# Substitutions in a nanobody against a Caenorhabditis nigoni BTB domain-containing protein

Target, a BTB domain-containing protein from Caenorhabditis nigoni: MTDLVKLNVGGTIFQTSKSTLTKFDGFFKTLLETGISVTKDDSDAVFIDRSPKNFEKVLDFMRDGDVALPESPENVKEIQKEAQFYLLEGLVKLCISKPEVQKKSFLVDSNDELGRFIAESKKNAVLVVFYESGRDTVSEIVAKALMLCGDKVDVCFKPCEEKQWSGCIFHDKINNQTSNGVDLNGIRKIISSFIGNSDNS

Starting nanobody, numbered sequentially rather than by an antibody scheme: QVQLVESGGGLVQAGGSLRLSCAASGSISSNALYGWYRQAPGKQRELVAAIKGGIPAAYADSVKGRFTLSRDNAKNTVYLQMNSLKPEDTAVYYCNVQDFSRYWGQGTQVTVSS

Computed backbone of the complex, before any changes:
Amino acid sequence: MTDLVKLNVGGTIFQTSKSTLTKFDGFFKTLLETGISVTKDDSDAVFIDRSPKNFEKVLDFMRDGDVALPESPENVKEIQKEAQFYLLEGLVKLCISKPEVQKKSFLVDSNDELGRFIAESKKNAVLVVFYESGRDTVSEIVAKALMLCGDKVDVCFKPCEEKQWSGCIFHDKINNQTSNGVDLNGIRKIISSFIGNSDNS
Amino acid sequence: QVQLVESGGGLVQAGGSLRLSCAASGSISSNALYGWYRQAPGKQRELVAAIKGGIPAAYADSVKGRFTLSRDNAKNTVYLQMNSLKPEDTAVYYCNVQDFSRYWGQGTQVTVSS
Repeated sequence: MTDLVKLNVGGTIFQTSKSTLTKFDGFFKTLLETGISVTKDDSDAVFIDRSPKNFEKVLDFMRDGDVALPESPENVKEIQKEAQFYLLEGLVKLCISKPEVQKKSFLVDSNDELGRFIAESKKNAVLVVFYESGRDTVSEIVAKALMLCGDKVDVCFKPCEEKQWSGCIFHDKINNQTSNGVDLNGIRKIISSFIGNSDNS
Repeated sequence: QVQLVESGGGLVQAGGSLRLSCAASGSISSNALYGWYRQAPGKQRELVAAIKGGIPAAYADSVKGRFTLSRDNAKNTVYLQMNSLKPEDTAVYYCNVQDFSRYWGQGTQVTVSS
């Protein structure tokens, strides 16, 4: 009410409340809860250098904690990328929970599918996470891995018989590192040995 | 493991300047939000400045125009240039990185004498 906020997302003006923007942990909550001032454009709007194309979906998620997603997996991946940018874990989880996105984007069931996923990747590296079939926490770990590295590497999840998660990273289609007992810290370790070194160059 | 190392704190006269550095190691999301917080004795930790790719740096009103936050992506380091320091800026300054988690440095003491 008294907390109206104007946002300029890539040249398009959006208006909402501070309470909407701070409802879930993420970029907007951190920025706005403390009274910190962001540079505003001539329209007294906070400027964000991002495409406005999917921003109404981002806002609707922050309003309701849910949002209707389009049918196309490619369009859902676009929304997922914006959710990663705004650090909205809940929206990332919603996007990856659609079956068509799971099948086409990051889940493989066989070594042949895994081999094709690695071969077809356009990125410098592929992180492969082997998970225990039937675990309810797969979507949470997937969301966190995508938030950590999804814009730098392709991430692939393969079910396995082992009771312990493991992972490996392929650089230039060659397995560079394998780790057992991978949880989120293990994912960070695998990625740090590769991406952290790249950032230093 | 994400590690954050702050440096650059110290004792300075009012009106002086300090430059804080925060070097980050480990894997950090390209979408991470970097921030400087401060905590004076008996007070709550407050966000002072924040920076994220694609968005201009943001500042608390109490420091706007005096503090400048910048990022060196090649070194994975953020800097806080603090000019025109006042005694009320005295605090422990903490670097923070946020992705799906929050990571904190050990803090660096800034003391501004009258």

Every structure and outcome here was a computed prediction, and none was measured in a laboratory.

## L33I/A57V

In the starting nanobody, the first reference, CDR1 Leu33 packed against target Phe27 and Thr30, while CDR2 Ala57 grazed target Thr39. Swapping in L33I/A57V was predicted to leave a weaker binder, so the reference stood.

Ile33 added target Leu87 and Val57 reached target Leu31, but binder Val2 and Ser27 lost their packing on target Arg188, Ile191 and Ser192. This exchange did not clearly explain the decline.

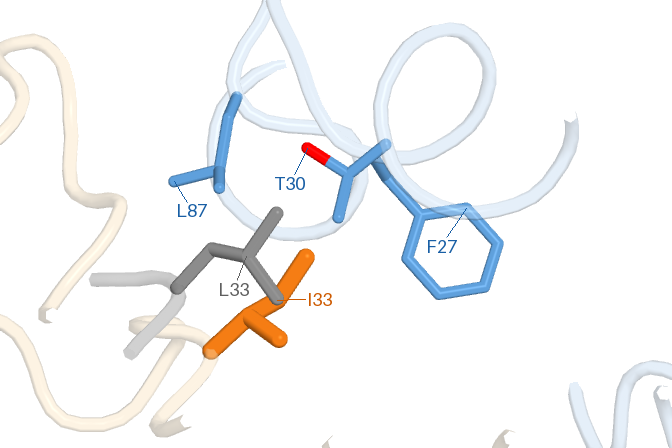
L33I beside target Phe27, Thr30 and Leu87, with the old side chain gray, the new one orange and target residues blue. Throughout, dashed lines are the polar contacts of just the one model drawn; the text follows the consensus of the predictions, so the two can differ.

## S27R/N31R/G53P/F100Y

Binder Ser27 hydrogen-bonded through its backbone to target Arg188 and Ser192, while binder Asn31 and Gly53 lay by target Phe85. CDR3 Phe100 rested on target Lys144, Met147, Leu148, Leu184 and Arg188. In the computational screen, S27R/N31R/G53P/F100Y was predicted to weaken binding greatly, and it was dropped.

No reliable pose emerged, so no single substitution could be blamed.

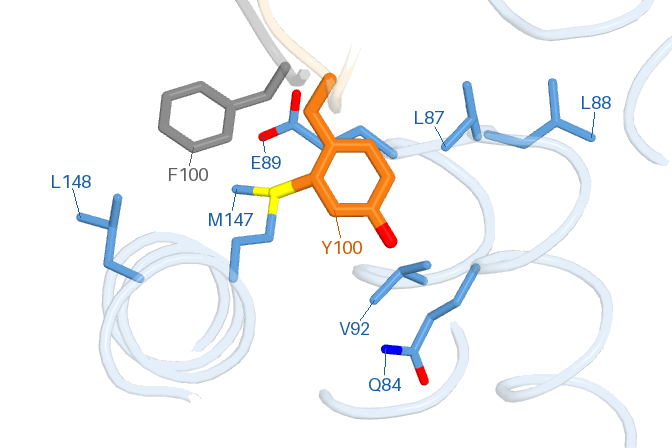
F100Y with target Leu87, Met147 and Leu148 among the residues drawn.

## G53W/D99Y

Binder Gly53 only brushed target Phe85, and CDR3 Asp99 formed a salt bridge with target Arg188. Per the model, binding after G53W/D99Y fell far below the reference, which was kept.

Tyr99 traded the salt bridge for packing on target Leu148, and binder Val2 and Ser27 also lost hold of Arg188. Trp53 gained nothing and may have been too bulky, though its effect was not isolated.

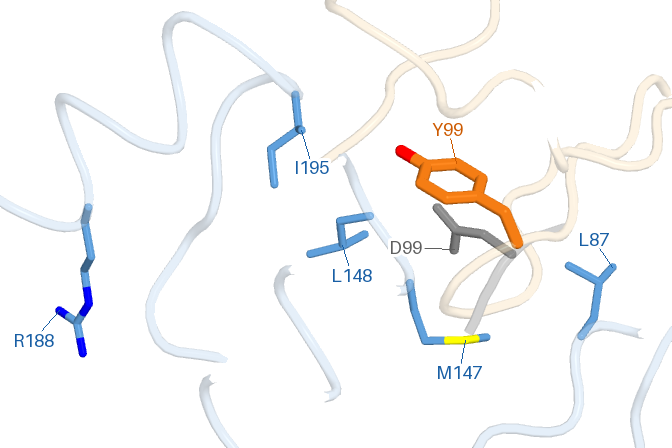
D99Y near target Met147, Leu148 and Arg188.

## G54T/F100I

Binder Gly54 shared a backbone hydrogen bond with target Asp49, and binder Phe100 covered the patch around target Met147. The predicted verdict on G54T/F100I was a badly impaired binder, and it was discarded.

Thr54 lost that bond, and Ile100 no longer reached target Leu148 or Arg188. Branched threonine may have disfavored the backbone shape glycine allowed, while isoleucine offered less surface than a ring.

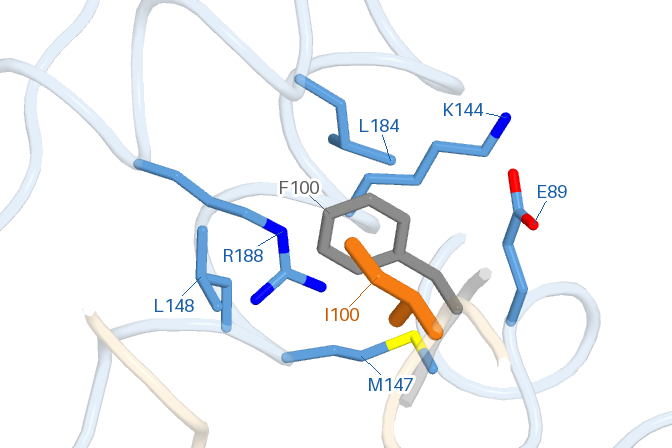
F100I among target Lys144, Met147, Leu148, Leu184 and Arg188.

## I55K/F100N

Binder Ile55 sat against target Phe27, Ile48 and Phe85, and binder Phe100 against the Met147 patch. With I55K/F100N, binding was expected to decrease sharply, leaving the reference unchanged.

The model could not place this design confidently. Both substitutions put polar groups on largely hydrophobic surfaces, a plausible cause.

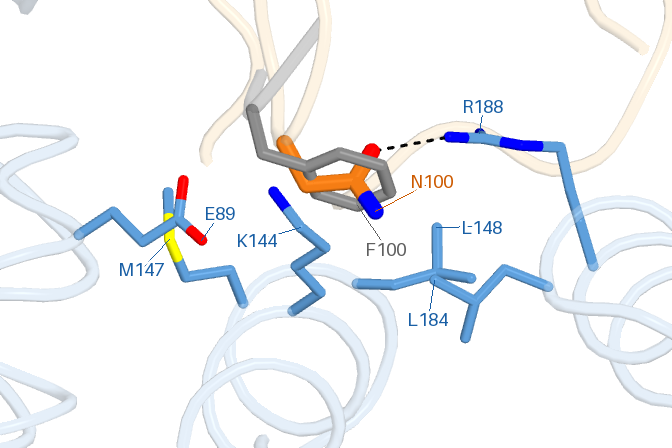
F100N with target Met147, Leu148 and Leu184.

## G53R/I55V

Binder Gly53 lay at the edge of target Phe85, which binder Ile55 touched along with target Phe27 and Ile48. Swapping in G53R/I55V gave a stronger predicted binder, which became the reference.

Arg53 formed a salt bridge with target Asp151, despite approaching the like charge of target Arg50, and binder Asn31 gained a hydrogen bond to Asp151. Val55 kept Phe27 and Ile48. The new polar contacts may have helped, but neither substitution was tested alone.

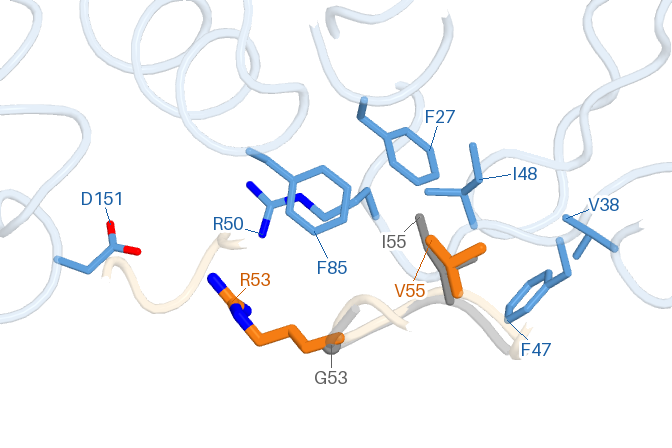
G53R and I55V with target Phe27, Ile48, Arg50 and Asp151.

## P56L/F100W

Binder Pro56 now skimmed target Val38, Thr39 and Phe47, while binder Phe100 still occupied the Met147 patch. The screen predicted that P56L/F100W would weaken binding, and it was not adopted.

Leu56 packed on Thr39, but Trp100 kept only a faint touch on Met147, and binder Val2 and Ser27 lost target Arg188. The larger ring probably fitted the patch poorly.

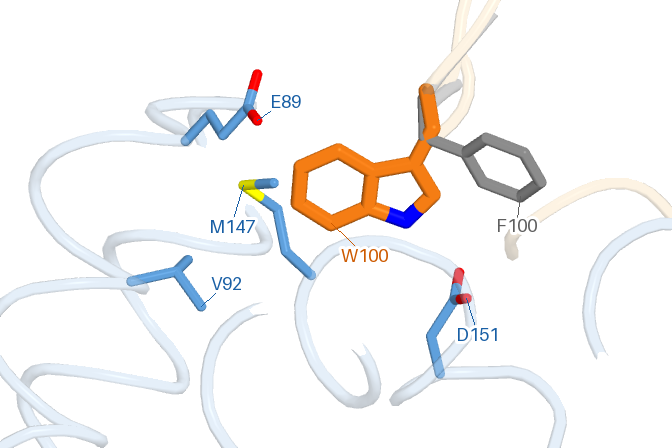
F100W near target Glu89, Val92 and Met147, with the old binder laid onto the new pose.

## L33I/A57I/D99Y/R102N

Binder Leu33 touched target Phe27 and Thr30, and binder Ala57 grazed target Thr39. In CDR3, Asp99 paired with target Arg188, while Arg102 paired with target Asp25 and hydrogen-bonded to target Thr30. Modelled binding after L33I/A57I/D99Y/R102N moved upward, making this design the reference.

The pose shifted. Tyr99 packed on target Leu87 and Met147 and hydrogen-bonded to target Gln84 and the Leu146 backbone. Ile33 also reached Leu87, and binder Phe100 settled beside it. Ile57 made only glancing contacts, and Asn102 no steady ones. L33I and D99Y had each appeared in a losing design, so the gain probably depended on context, with packing around Leu87 replacing the hold on Arg188.

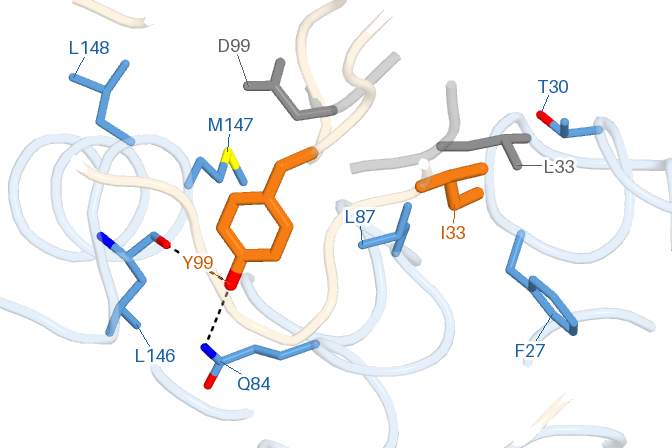
D99Y and L33I with target Phe27, Thr30, Gln84, Leu87 and Met147.

## S30I/Y34W/P56A/Q98R

Binder Ser30 made a backbone hydrogen bond to target Asp151, and binder Tyr34 had no steady partner. Binder Pro56 now packed on target Val46, while binder Gln98 hydrogen-bonded to target Thr30 and touched Leu87. S30I/Y34W/P56A/Q98R was judged a far poorer binder in the prediction and was set aside.

Ile30 and Arg98 kept the hydrogen bonds, and Trp34 found no partner. However, Ala56 left Val46, Arg98 left Leu87, and binder Tyr99 lost its hydrogen bonds. These scattered losses may have added up.

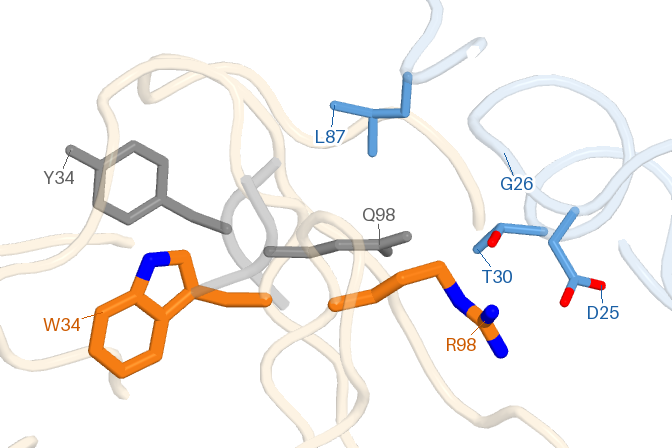
Q98R and Y34W with target Asp25, Gly26, Thr30 and Leu87.

## G26Y/G54Y

Binder Gly26 and Gly54 made backbone hydrogen bonds to target Asp199 and Asp49, respectively. With G26Y/G54Y, binding was expected to stay about level, so the reference was retained.

Tyr26 packed on target Ile195 and Asp199. Tyr54, unlike threonine earlier, preserved the Asp49 bond, and it added packing on target Phe85. Losses elsewhere, including binder Tyr99's bond to target Gln84, perhaps offset these gains.

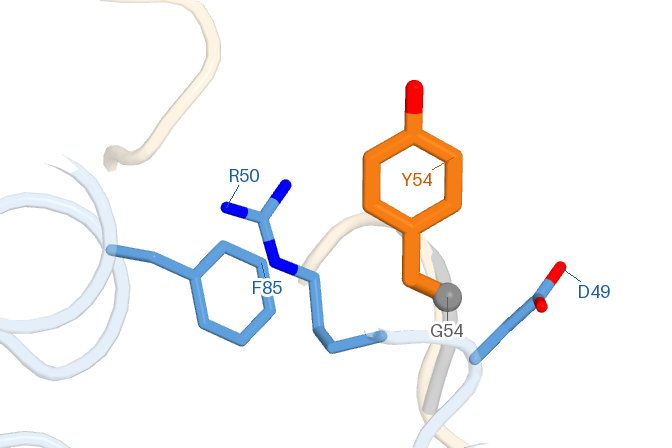
G54Y beside target Asp49, Arg50 and Phe85.

## G26K/I57L/Y59R/F100I

Binder Gly26 bonded to target Asp199, binder Ile57 skimmed target Ser37 to Thr39, and binder Tyr59 paired backbones with Ser37. Binder Phe100 lay on target Leu87, Leu88, Glu89, Val92 and Met147. Swapping in G26K/I57L/Y59R/F100I was predicted to leave a much weaker binder, and it was rejected.

No dependable pose was found. Losing the Phe100 ring was again a suspect, though not the only one.

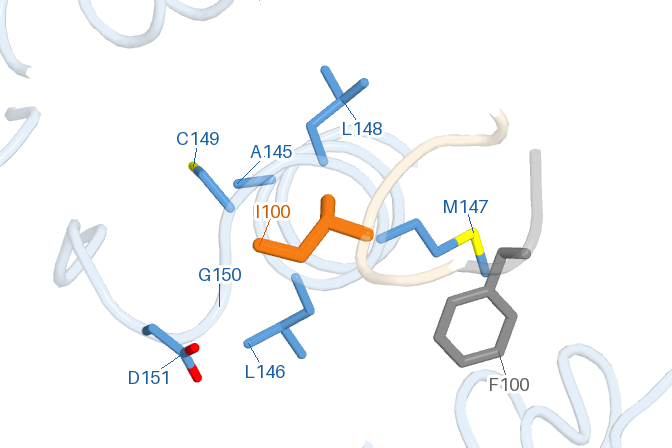
F100I near target Leu146, Met147 and Leu148, with the variant laid onto the earlier design's pose.

## S30P/G54Y/V55A/Y99P

Binder Ser30 and Gly54 bonded to target Asp151 and Asp49, and binder Val55 touched target Phe27 and Ile48. Binder Tyr99 spanned target Gln84, Leu87, Leu146 and Met147. The screen predicted much weaker binding for S30P/G54Y/V55A/Y99P, which went no further.

Tyr54 kept its bond, but Pro30 lost Asp151, Ala55 held only Phe27, and Pro99 only Leu87. Binder Gln98 and Phe100 both came off Leu87. Proline restricts the backbone and lacks an amide hydrogen, so it may have distorted either loop.

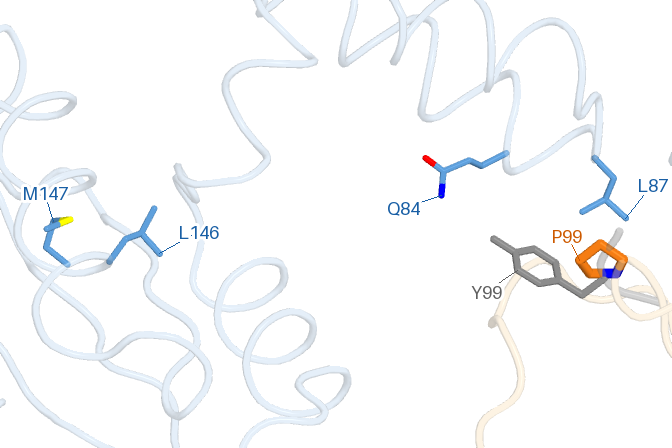
Y99P with target Gln84, Leu87, Leu146 and Met147.

## R53S/Y99K

In the shifted pose, binder Arg53 remained near target Arg50 without its Asp151 salt bridge, while binder Tyr99 held target Gln84, Leu87, Leu146 and Met147. Per the model, binding after R53S/Y99K moved neither up nor down appreciably, and the reference stayed.

Ser53 just brushed target Phe85, and Lys99 just brushed Leu87. Relief of charge repulsion may have balanced the lost tyrosine contacts, or those contacts mattered less than they appeared to.

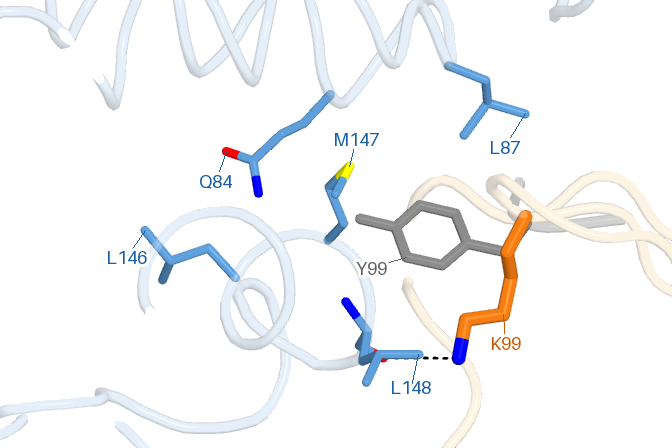
Y99K with target Gln84, Leu87, Leu146 and Met147.

## N31S/Y59M

Binder Asn31 packed on target Phe85, and binder Tyr59 paired backbones with target Ser37. The computed verdict on N31S/Y59M was a severely impaired binder, and it was abandoned.

The pose became uncertain. Methionine could in principle make the same backbone bond, so the contacts did not explain so large a fall.

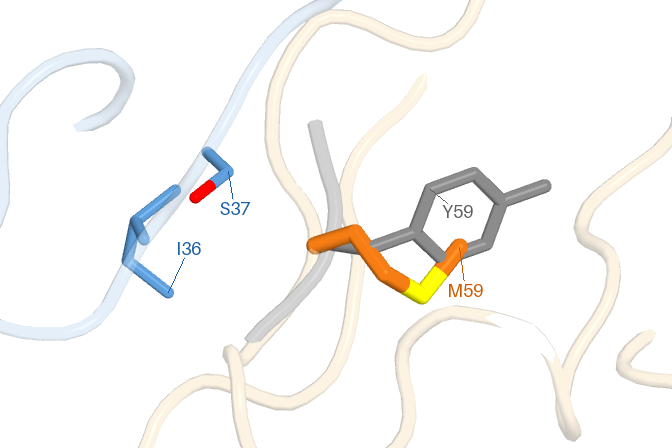
Y59M beside target Ile36 and Ser37, with the variant laid onto the earlier design's pose.

## S30D/G54T/Y99H/Y103L

Binder Ser30 and Gly54 bonded to target Asp151 and Asp49, binder Tyr99 sat on target Leu87 and Met147, and binder Tyr103 grazed target Leu148. With S30D/G54T/Y99H/Y103L, binding was expected to drop steeply, so the reference held.

No trustworthy pose resulted. Asp30 may have repelled Asp151, and Thr54 had already accompanied loss of the Asp49 bond.

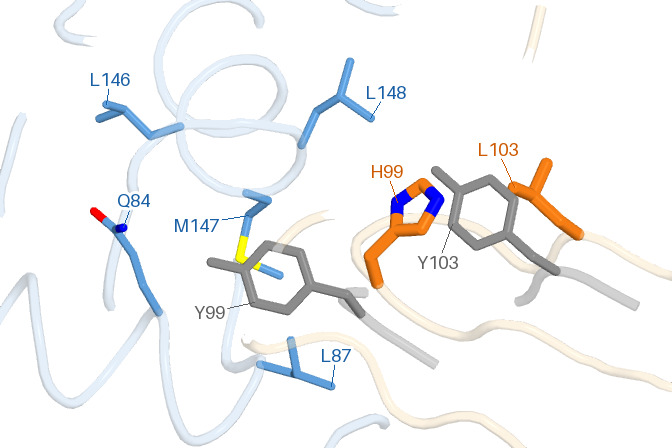
Y99H and Y103L with target Gln84, Leu87, Met147 and Leu148.

## G26Y/I33L/K52V/G54M

Binder Gly26 and Gly54 bonded to target Asp199 and Asp49, and binder Ile33 touched target Phe27, Thr30 and Leu87. Binder Lys52 lay along target Phe27 and Phe85 and hydrogen-bonded to the Phe85 backbone. Swapping in G26Y/I33L/K52V/G54M gave a far weaker predicted binder, which was discarded.

The model settled on no clear pose. Valine has neither lysine's reach nor its amine, making K52V a plausible contributor.

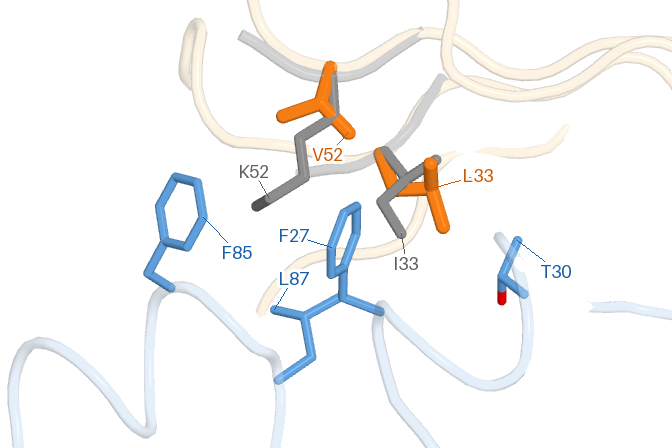
I33L and K52V with target Phe27, Thr30, Phe85 and Leu87, the variant laid onto the earlier design's pose.

## V55A/Q98K

Binder Val55 packed on target Phe27 and Ile48, while binder Gln98 hydrogen-bonded to target Thr30 and touched Leu87. In the screen, V55A/Q98K was predicted to strengthen binding, and it became the reference.

Lys98 kept Leu87 and formed a salt bridge with target Asp25, unpaired since binder Arg102 was replaced. Ala55 retained only Phe27, and binder Tyr99 lost its bond to target Leu146. The salt bridge was the likelier source of the gain, though it was not isolated.

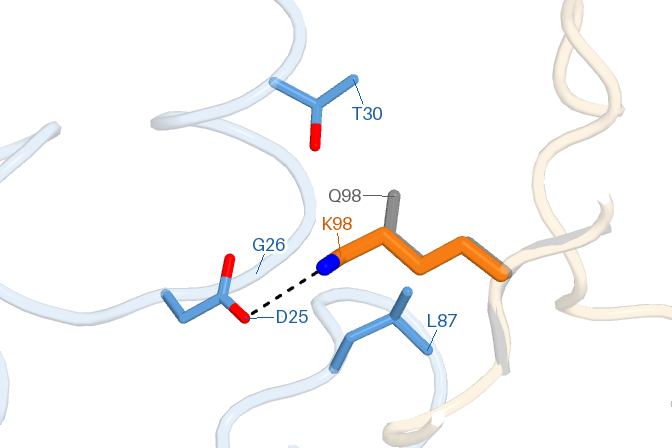
Q98K with target Asp25, Gly26, Thr30 and Leu87.

## K52Y/A55W/I57M/Y99V

Binder Lys52 held target Phe27 and Phe85, binder Ala55 touched Phe27, and binder Ile57 skimmed target Ser37 to Thr39. Binder Tyr99 engaged target Gln84 and Leu87. Modelled binding after K52Y/A55W/I57M/Y99V moved far downward, and the reference was kept.

No convincing pose remained. The bulky new rings may have crowded the surface around Phe27.

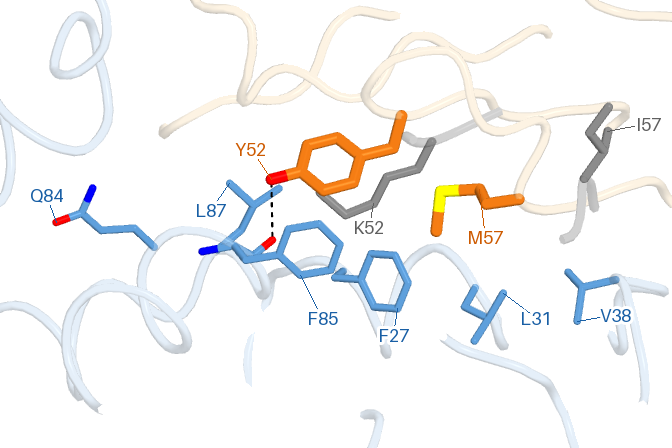
K52Y and I57M with target Phe27, Leu31, Val38 and Phe85.

## What the predictions favored against this target

The best design carried L33I/G53R/I55A/A57I/Q98K/D99Y/R102N. It had a confidently modelled interface and was predicted to bind far better than the start.

Final sequence: QVQLVESGGGLVQAGGSLRLSCAASGSISSNAIYGWYRQAPGKQRELVAAIKRGAPIAYADSVKGRFTLSRDNAKNTVYLQMNSLKPEDTAVYYCNVKYFSNYWGQGTQVTVSS

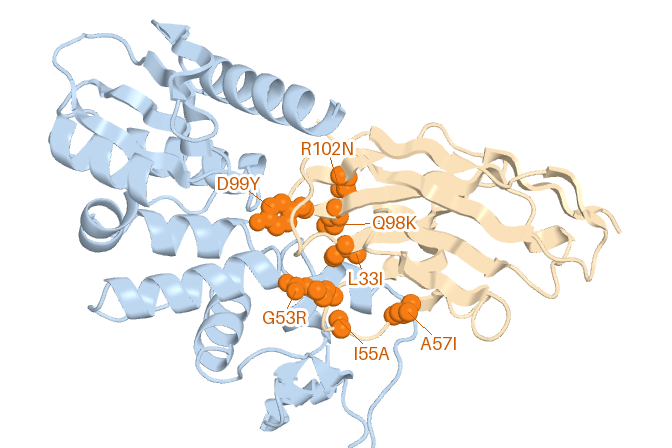
The final complex, with the target pale blue, the binder pale orange and side chains that differ from the start as orange spheres.

The predictions favored hydrophobic packing around target Leu87, supplied by binder Ile33, Lys98, Tyr99 and Phe100. Every design that replaced Phe100 fared worse, although always with other substitutions present. Binder position 99 was more forgiving, accepting lysine alongside R53S. At position 98, lysine both packed and reached target Asp25.

Around target Phe27 and Phe85, the predictions favored binder Lys52 and a small nonpolar side chain at binder position 55. Backbone hydrogen bonds from binder Gly54, Tyr59 and Asp61 to target Asp49, Ser37 and Gly35 completed the core of the interface, while the early hold on target Arg188 proved dispensable.

The choices to avoid, all inferred from combined substitutions, were lysine or tryptophan at binder position 55, threonine at 54, proline in the contact loops at 30, 53 or 99, and replacement of binder Ser30, Lys52, Tyr59 or Phe100.